# Nanobody substitutions against EP364R

Target, the ERCC4 domain-containing protein EP364R: MIERKVFEKKITVICDTREQCNQHIIQYLHANGIATESRKLDFGDYSFEVGGKSFERSCVVERKGSVDELFGNFIRDQERILKELETAAKNAQHMELILEGVTSEEELKAFEIPEKQMIAQNRKVQRIGETVYFALRSLRSGNRCGLQVSFVRKEDTAKKLLEIFYYYYRNYERAVAPLRKEQKQ

Starting nanobody, numbered sequentially: QVQLQESGGGLVQPGGSLRLSCAASGSNFRVYAFGWYRQAPGKQREQVATITPDDDTEYADSVKGRFTISRDNAKNTVYLQMNSLKPEDTAVYYCNAVRFYYRGGPYQSWGQGTQVTVSS

This is the structural model for those sequences.
């Protein structure tokens, strides 16, 4: 199996052309000698390549830069955002949602919109953290679509991306490596 | 999860061809890596071909150039086209589906198998 340091020299992290406010990610990757490329992805905000092989249909990461971004999507159209997340999770072997700025499920679940902001919004979303938490928990079920969710501090997002991509690649290698090892050139 | 059913096996003469099919039922066909394996009597099951979610293919040296794995996402079906068949290709052929997550082991499903017999 490939070592982490070797993988990091061979990987190119792909960033979707529509991704914004991600300098903390790009700066970390470049500071650690990790190549990046910008191009349109069908699903998610990040994926990767190794040796010219793209994983953009297999292993993708969606980033929400704040809980406010995700909560805004739910308030605006909960059915649409749930359908979008489920569709992405069903079209990739690994789909992960990274949520920046929340450190735990309990912190997410406890989030409430201040009553002042609720004047313009449906009262049913006052406990938005619970609503989002249980919706995401439902999507995380393997019987539904197996959406993976990570809570990270903003400064750790690039490290989490590399972790996700490295361990996915190792599992990929284990599934296909017997045939590739037989093909000695 | 995914359930697999193979078909298309049978008796064929050396030099002949067969096309195996693996029908997948359940959701998320597109996200699986698929493989064909075979097991001859008294021998270990061996991997024959693999196709990934990204349509990369790999083959065992013993079948390279003669066998082709493919899939049709619209029909939720994986194929193994077997050409120039030899008596040593006689085996039960199994379809396999694999899904990976970084935080868990791979999840696998196996079909029941279909017999291929290459004989005069």
């Amino acid at each position: 199996m490939i070592e982490r340091k070797v993988f990091e020299k061979k990987i190119t992290v792909i960033c979707d052309t529509r991704e914004q406010c991600n300098q903390h990610i790009i700066q970390y990757l470049h500071a650690n000698g990790i190549a990046t490329e910008s191009r349109k992805l069908d699903f998610g905000d990040y994926s990767f390549e190794v040796g010219g092989k793209s994983f953009e249909r297999s292993c993708v990461v969606e980033r929400k830069g704040s809980v406010d971004e995700l909560f805004g999507n739910f308030i605006r159209d909960q059915e649409r955002i749930l359908k979008e997340l489920e569709t992405a999770a069903k079209n990739a072997q690994h789909m992960e949602l990274i949520l920046e700025g929340v450190t735990s499920e309990e912190e997410l679940k406890a989030f409430e919109i201040p009553e002042k902001q609720m004047i313009a919004q449906n009262r049913k979303v006052q406990r938005i953290g619970e609503t989002v938490y249980f919706a995401l928990r439902s999507l995380r079920s393997g019987n539904r679509c197996g959406l993976q969710v990570s809570f990270v501090r903003k400064e750790d997002t690039a490290k989490k991306l590399l972790e996700i991509f490295y361990y996915y690649y190792r599992n990929y290698e284990r599934a296909v490596a017997p045939l590739r090892k037989e093909q000695k050139q | 999860q995914v359930q697999l059913q193979e078909s298309g096996g049978g008796l064929v003469q050396p030099g002949g061809s067969l096309r195996l099919s693996c029908a997948a039922s359940g959701s998320n066909f597109r996200v699986y890596a698929f493989g064909w394996y075979r097991q001859a009597p008294g021998k270990q099951r061996e991997q024959v071909a693999t196709i990934t979610p990204d349509d990369d293919t790999e083959y065992a040296d013993s079948v390279k150039g003669r066998f082709t794995i493919s899939r049709d996402n619209a029909k939720n079906t994986v194929y193994l086209q077997m050409n120039s068949l030899k008596p040593e290709d006689t085996a039960v052929y199994y379809c396999n589906a694999v899904r990976f997550y970084y935080r868990g082991g791979p999840y696998q499903s196996w079909g029941q198998g279909t017999q291929v017999t290459v004989s005069s």

All structures here are modelled, so every effect on binding is a prediction rather than a measurement.

## Mutant 1

Q: What happens when the nanobody takes Asn28 to Ser and Arg99 to Lys?

A: Predicted affinity is about the same, and the starting design stays. Either residue at 28 only grazes target Lys90. Arg99 hydrogen-bonds to the target backbone at Ala89, Ala92 and Gln93, whereas lysine simply rests against Gln93, suggesting those bonds add little.

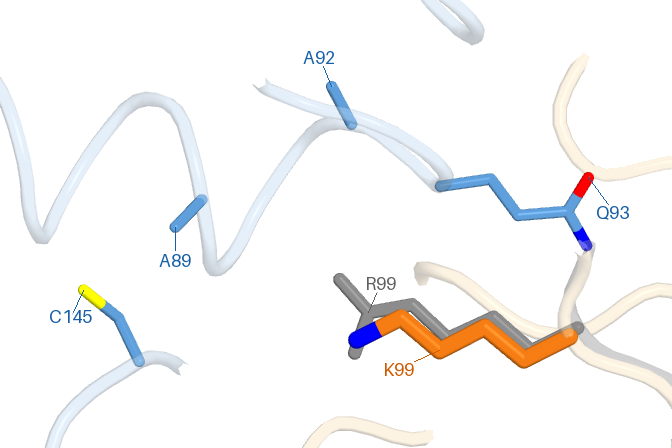
Arg99 to Lys, with the old side chain gray, the new one orange, and target Ala89, Ala92 and Gln93 blue. Here and below, any dashes link polar atoms that lie close in one sampled model; the discussion ignores those that don't recur across predictions.

## Mutant 2

Q: How do Asn28 to Asp, Asp54 to Tyr and Glu58 to Tyr fare?

A: The mutant scores below the starting design and has no reliable modelled placement. The tyrosines replace Asp54, which hydrogen-bonds to target Ser58, and Glu58, which forms a salt bridge with target Arg180. Bulky neutral rings may suit these polar sites poorly.

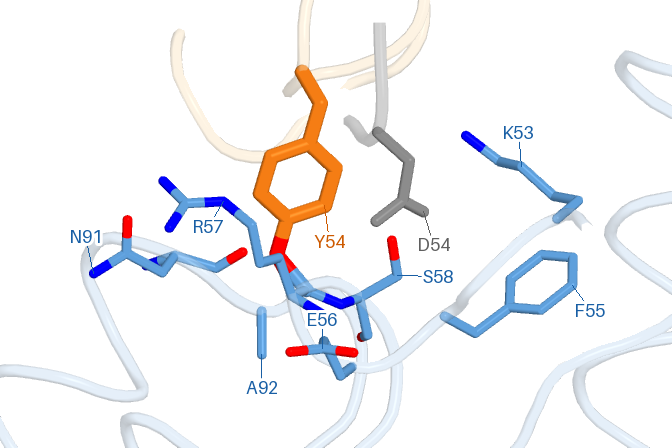
Asp54 to Tyr beside target Phe55, Arg57 and Ser58.

## Mutant 3

Q: What follows from Pro53 to Tyr with Tyr102 to Asn?

A: Predicted affinity is lower than at the start, and the binding geometry is uncertain. Tyr102 lies against target His94, Glu163, Ile164 and Tyr167, a site asparagine may be too short to fill. Added bulk at nanobody position 53 could also matter.

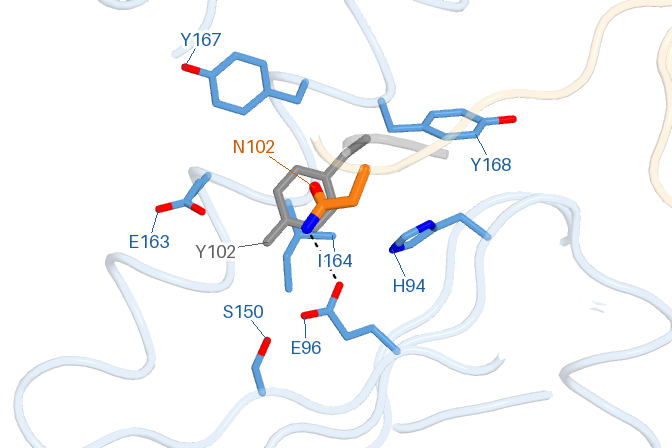
Tyr102 to Asn among target His94, Glu163, Ile164 and Tyr167.

## Mutant 4

Q: What about Val31 to Pro with Tyr102 to Arg?

A: Predicted affinity is far higher, making this the best design so far. Arg102 keeps tyrosine's packing against target His94, Ile164 and Tyr167, and adds salt bridges to target Glu96 and Glu163 and a hydrogen bond to target Ser150. Nanobody Arg103 gives up its own bonds to Glu96 and Ser150.

A long, positive side chain plausibly suits this partly hydrophobic, partly acidic site. Pro31, which meets target Lys90 and keeps the backbone bond to target Gln93, may share the credit.

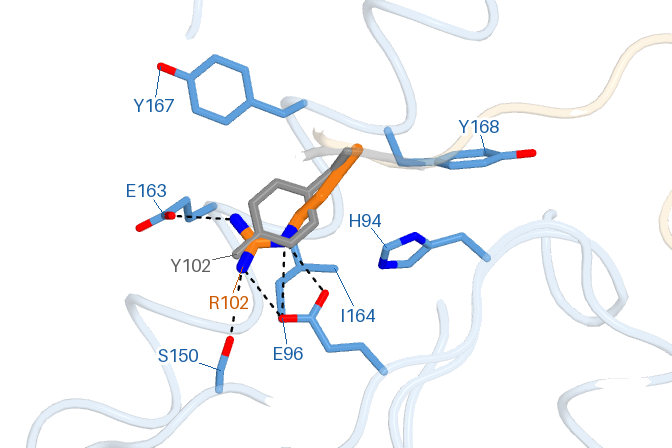
Tyr102 to Arg among target His94, Glu96, Ser150 and Glu163.

## Mutant 5

Q: Building on mutant 4, what do Pro31 to Ile and Tyr101 to Leu do?

A: The pair scores far below mutant 4. Beforehand, Pro31 contacts target Lys90 and Tyr101 contacts target His94. Without a trustworthy model of the new complex, contacts cannot show which substitution is responsible.

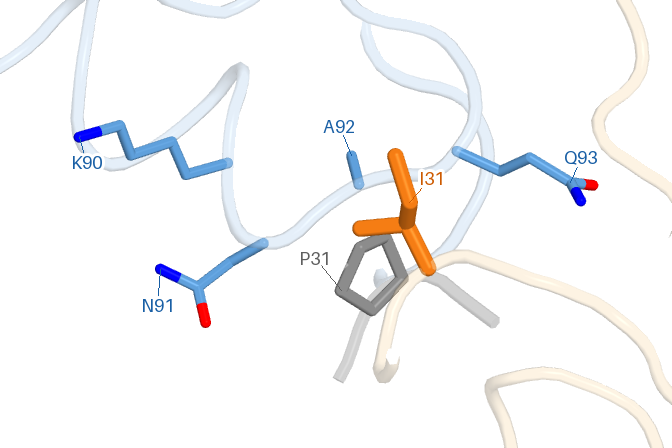
Pro31 to Ile near target Lys90, Asn91, Ala92 and Gln93.

## Mutant 6

Q: How do Pro31 to Val, Val98 to Phe and Arg102 to Tyr compare?

A: Predicted affinity is far lower than for mutant 4. Tyr102 hydrogen-bonds to target Glu163 but cannot replace arginine's salt bridges, a likely cost. Val31 also loses target Lys90, while Phe98 trades a backbone bond to target Gln93 for contact with target Ala175.

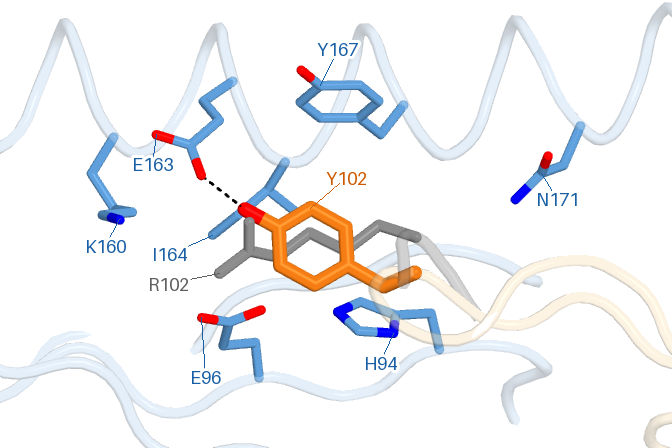
Arg102 to Tyr among target His94, Glu96 and Glu163.

## Mutant 7

Q: What is the effect of Thr52 to Ser, Asp54 to Ile and Tyr59 to Phe?

A: This mutant scores far below the best design so far. Asp54 hydrogen-bonds to target Ser58 and the target backbone from Glu56 to Ser58. Isoleucine offers only packing, against target Lys53, Phe55 and Tyr172. Nanobody positions 52 and 59 remain marginal, so the lost bonds are the likeliest cause.

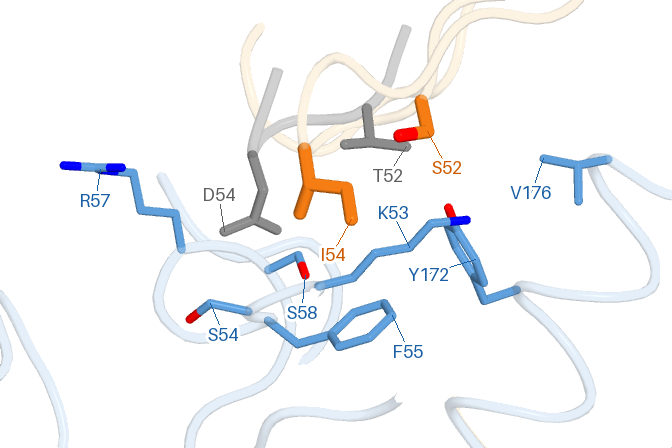
Asp54 to Ile and Thr52 to Ser near target Phe55, Ser58 and Tyr172.

## Mutant 8

Q: Where do Pro53 to Asn and Asp54 to Leu lead?

A: Predicted affinity is much lower, with no dependable bound arrangement. Pro53 normally leans on target Arg57, and leucine cannot supply Asp54's side-chain hydrogen bonds. Either change could loosen the hold on this target loop.

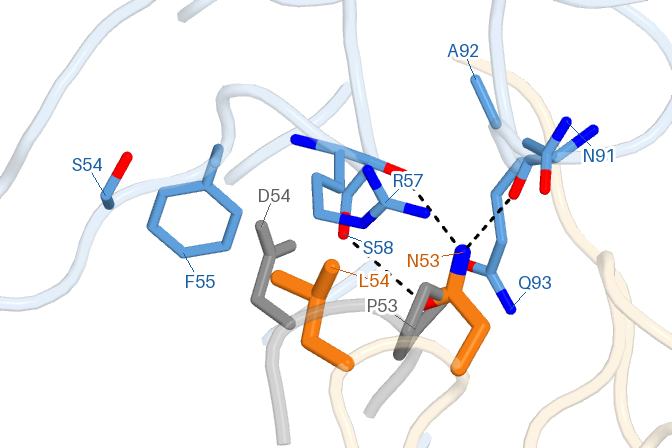
Asp54 to Leu and Pro53 to Asn near target Phe55, Arg57 and Ser58.

## Mutant 9

Q: How do Pro31 to Ile, Asp56 to Asn and Val98 to Leu fare?

A: The mutant scores above mutant 4, and all three substitutions are carried forward. Ile31 nestles against target Asn91 and Ala92 instead of Lys90. Asn56 loses aspartate's salt bridge to target Lys53 and hydrogen bond to target Tyr172, but bonds to the backbone of target Ser54. Leu98 keeps the backbone bond to target Gln93.

No substitution is isolated, but Ile31 being acceptable here casts suspicion on Leu101 in mutant 5.

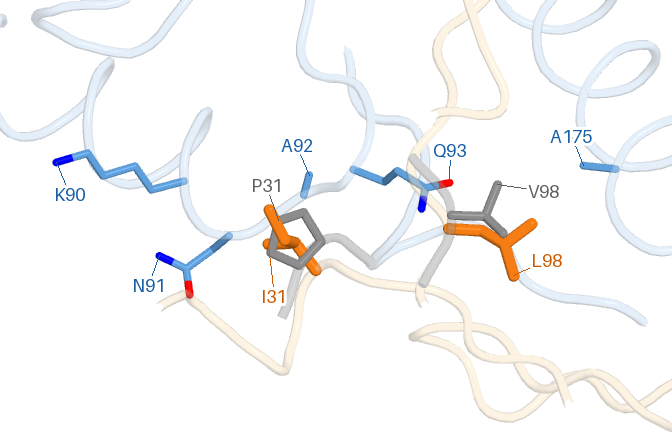
Pro31 to Ile and Val98 to Leu near target Asn91, Ala92, Gln93 and Ala175.

## Mutant 10

Q: Building on mutant 9, what do Tyr101 to Leu, Gly104 to Asp and Pro106 to Ser do?

A: Predicted affinity is far lower. Leu101 keeps the backbone bond to target Asn171 but loses target His94. Ser106 lacks proline's contact with target Ala175, and Asp104 finds no lasting partner. Reduced packing may explain the drop.

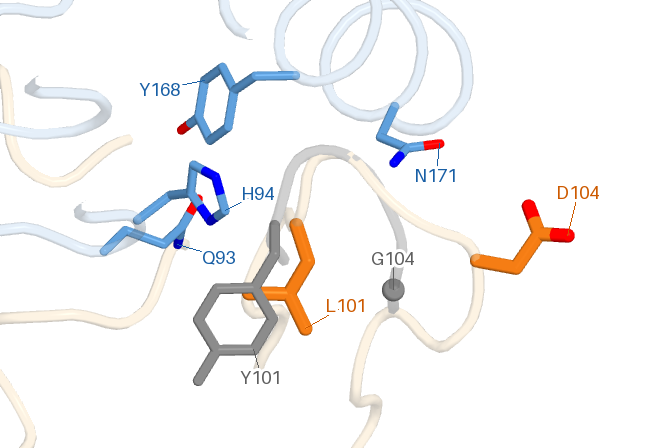
Tyr101 to Leu and Gly104 to Asp near target His94 and Asn171.

## Mutant 11

Q: What about Asn28 to Glu, Ala33 to Gln and Pro53 to Ser?

A: Together they score below mutant 9. Glu28 loses asparagine's hydrogen bond to the backbone of target Lys90, a possible cause. Gln33 only skims the target, and Ser53 preserves contact with target Arg57.

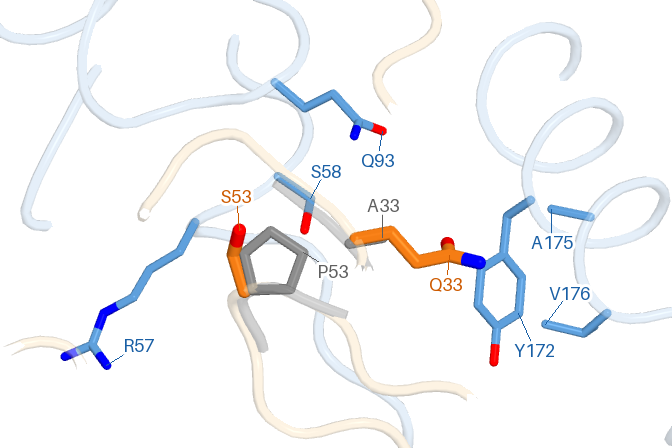
Pro53 to Ser and Ala33 to Gln near target Arg57, Gln93 and Tyr172.

## Mutant 12

Q: What follows from Asp55 to Gly, Tyr101 to Leu and Arg102 to Tyr?

A: Predicted affinity is much lower than for the best design so far. Tyr102 forfeits the salt bridges to target Glu96 and Glu163, and Leu101 again loses target His94. Both probably matter more than nanobody position 55, which has no stable contact before or after.

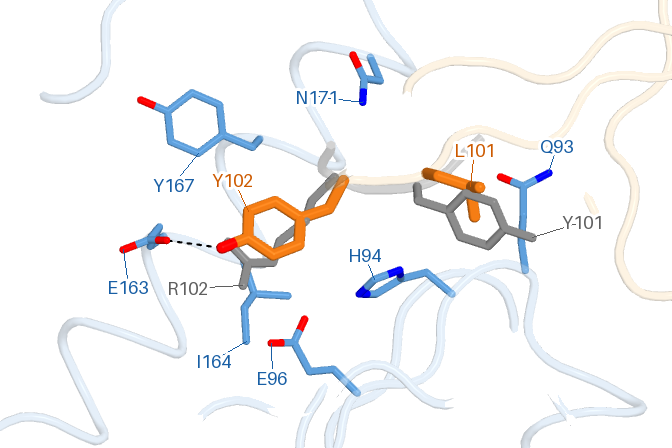
Arg102 to Tyr and Tyr101 to Leu among target His94, Glu96 and Glu163.

## Mutant 13

Q: How do Asn56 to Gly and Tyr101 to Phe compare?

A: They score below mutant 9. Glycine gives up Asn56's contacts with target Lys53 and Ser54. Phe101 loses target His94 despite keeping a ring, so tyrosine's hydroxyl may help, though the two effects cannot be separated.

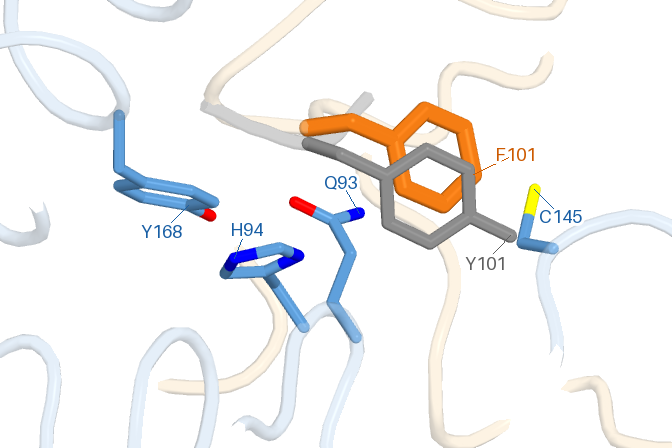
Tyr101 to Phe beside target Gln93, His94 and Tyr168.

## Mutant 14

Q: What happens with Asn56 to Ser and Tyr101 to Leu?

A: Predicted affinity is far lower than for mutant 9. Ser56 merely brushes target Lys53 and loses the bond to target Ser54, while Leu101 misses target His94. The milder drop in mutant 13 hints that an aromatic ring at 101 helps, although position 56 also differs.

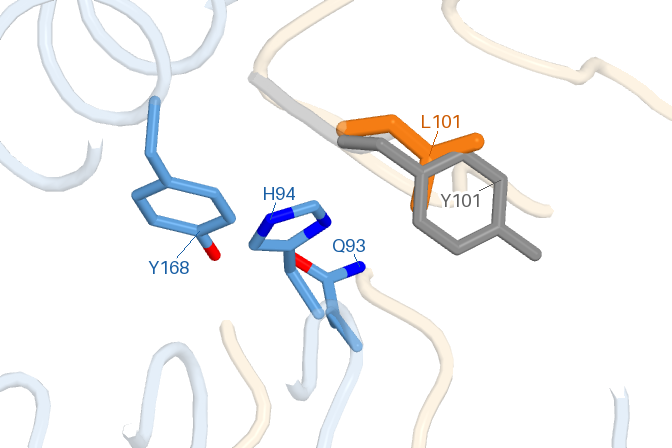
Tyr101 to Leu beside target Gln93, His94 and Tyr168.

## Mutant 15

Q: What is the effect of Ile31 to Tyr, Leu98 to Tyr and Phe100 to Gln?

A: The mutant scores far below the best design so far and cannot be placed reliably. Phe100 sits among target Gln93, Tyr168, Asn171, Tyr172 and Ala175, an aromatic-rich patch that polar glutamine probably fills poorly. The new tyrosines might also crowd the interface.

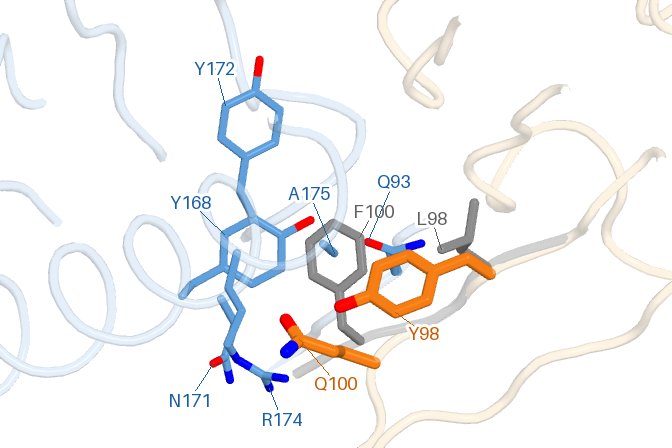
Phe100 to Gln and Leu98 to Tyr, overlaid on the earlier design's pose, near target Gln93, Tyr168 and Tyr172.

## Mutant 16

Q: Where do Tyr32 to Lys and Arg103 to Lys lead?

A: Predicted affinity is far lower than for mutant 9, and no convincing complex emerges. Tyr32 only grazes target Gln93, and Arg103 scarcely reaches target Glu163 and Asn171, so the contacts do not explain this result.

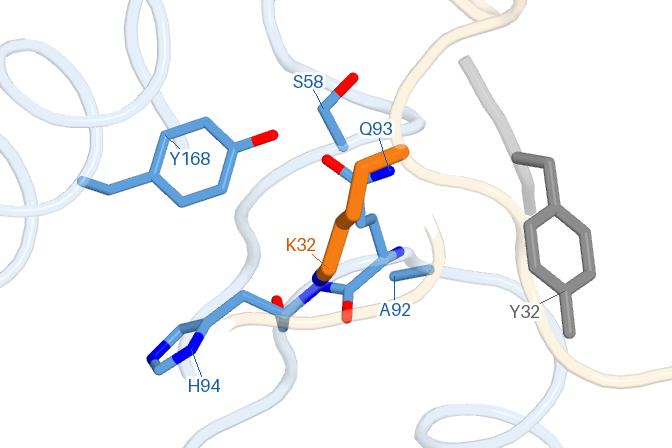
Tyr32 to Lys, overlaid on the earlier design's pose, near target Ala92, Gln93 and His94.

## What this target wants

The best design overall is mutant 9, with predicted affinity far higher than at the start. Its net substitutions are Val31 to Ile, Asp56 to Asn, Val98 to Leu and Tyr102 to Arg.

Final nanobody: QVQLQESGGGLVQPGGSLRLSCAASGSNFRIYAFGWYRQAPGKQREQVATITPDDNTEYADSVKGRFTISRDNAKNTVYLQMNSLKPEDTAVYYCNALRFYRRGGPYQSWGQGTQVTVSS

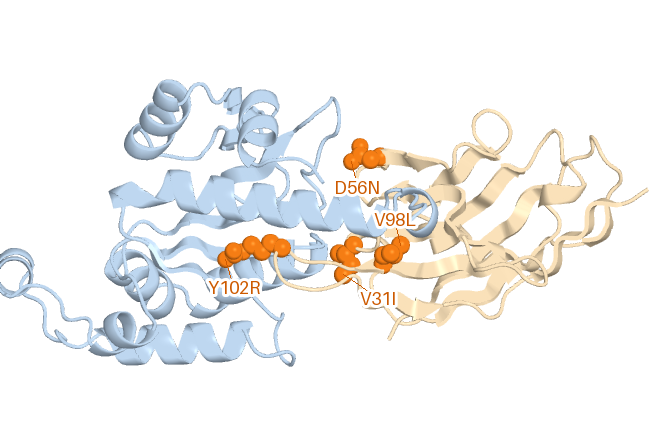
The final complex, with the target pale blue, the nanobody pale orange and side chains that differ from the start as orange spheres.

The predictions favor a CDR3 loop with aromatic Phe100 against target Tyr168 and Tyr172, Tyr101 against target His94, and long, positive Arg102 reaching target Glu96 and Glu163. In CDR2, they favor small polar side chains, Asp54 and Asn56, hydrogen-bonding to the target loop from Ser54 to Ser58. Aliphatic residues suit nanobody positions 31 and 98, whose backbones hold target Gln93.

The predictions argue against hydrophobic or aromatic residues at nanobody position 54, glutamine at 100, leucine at 101 and a return to tyrosine at 102. Because every mutant combines substitutions, each preference is an inference, best supported where it recurs, at positions 54, 101 and 102.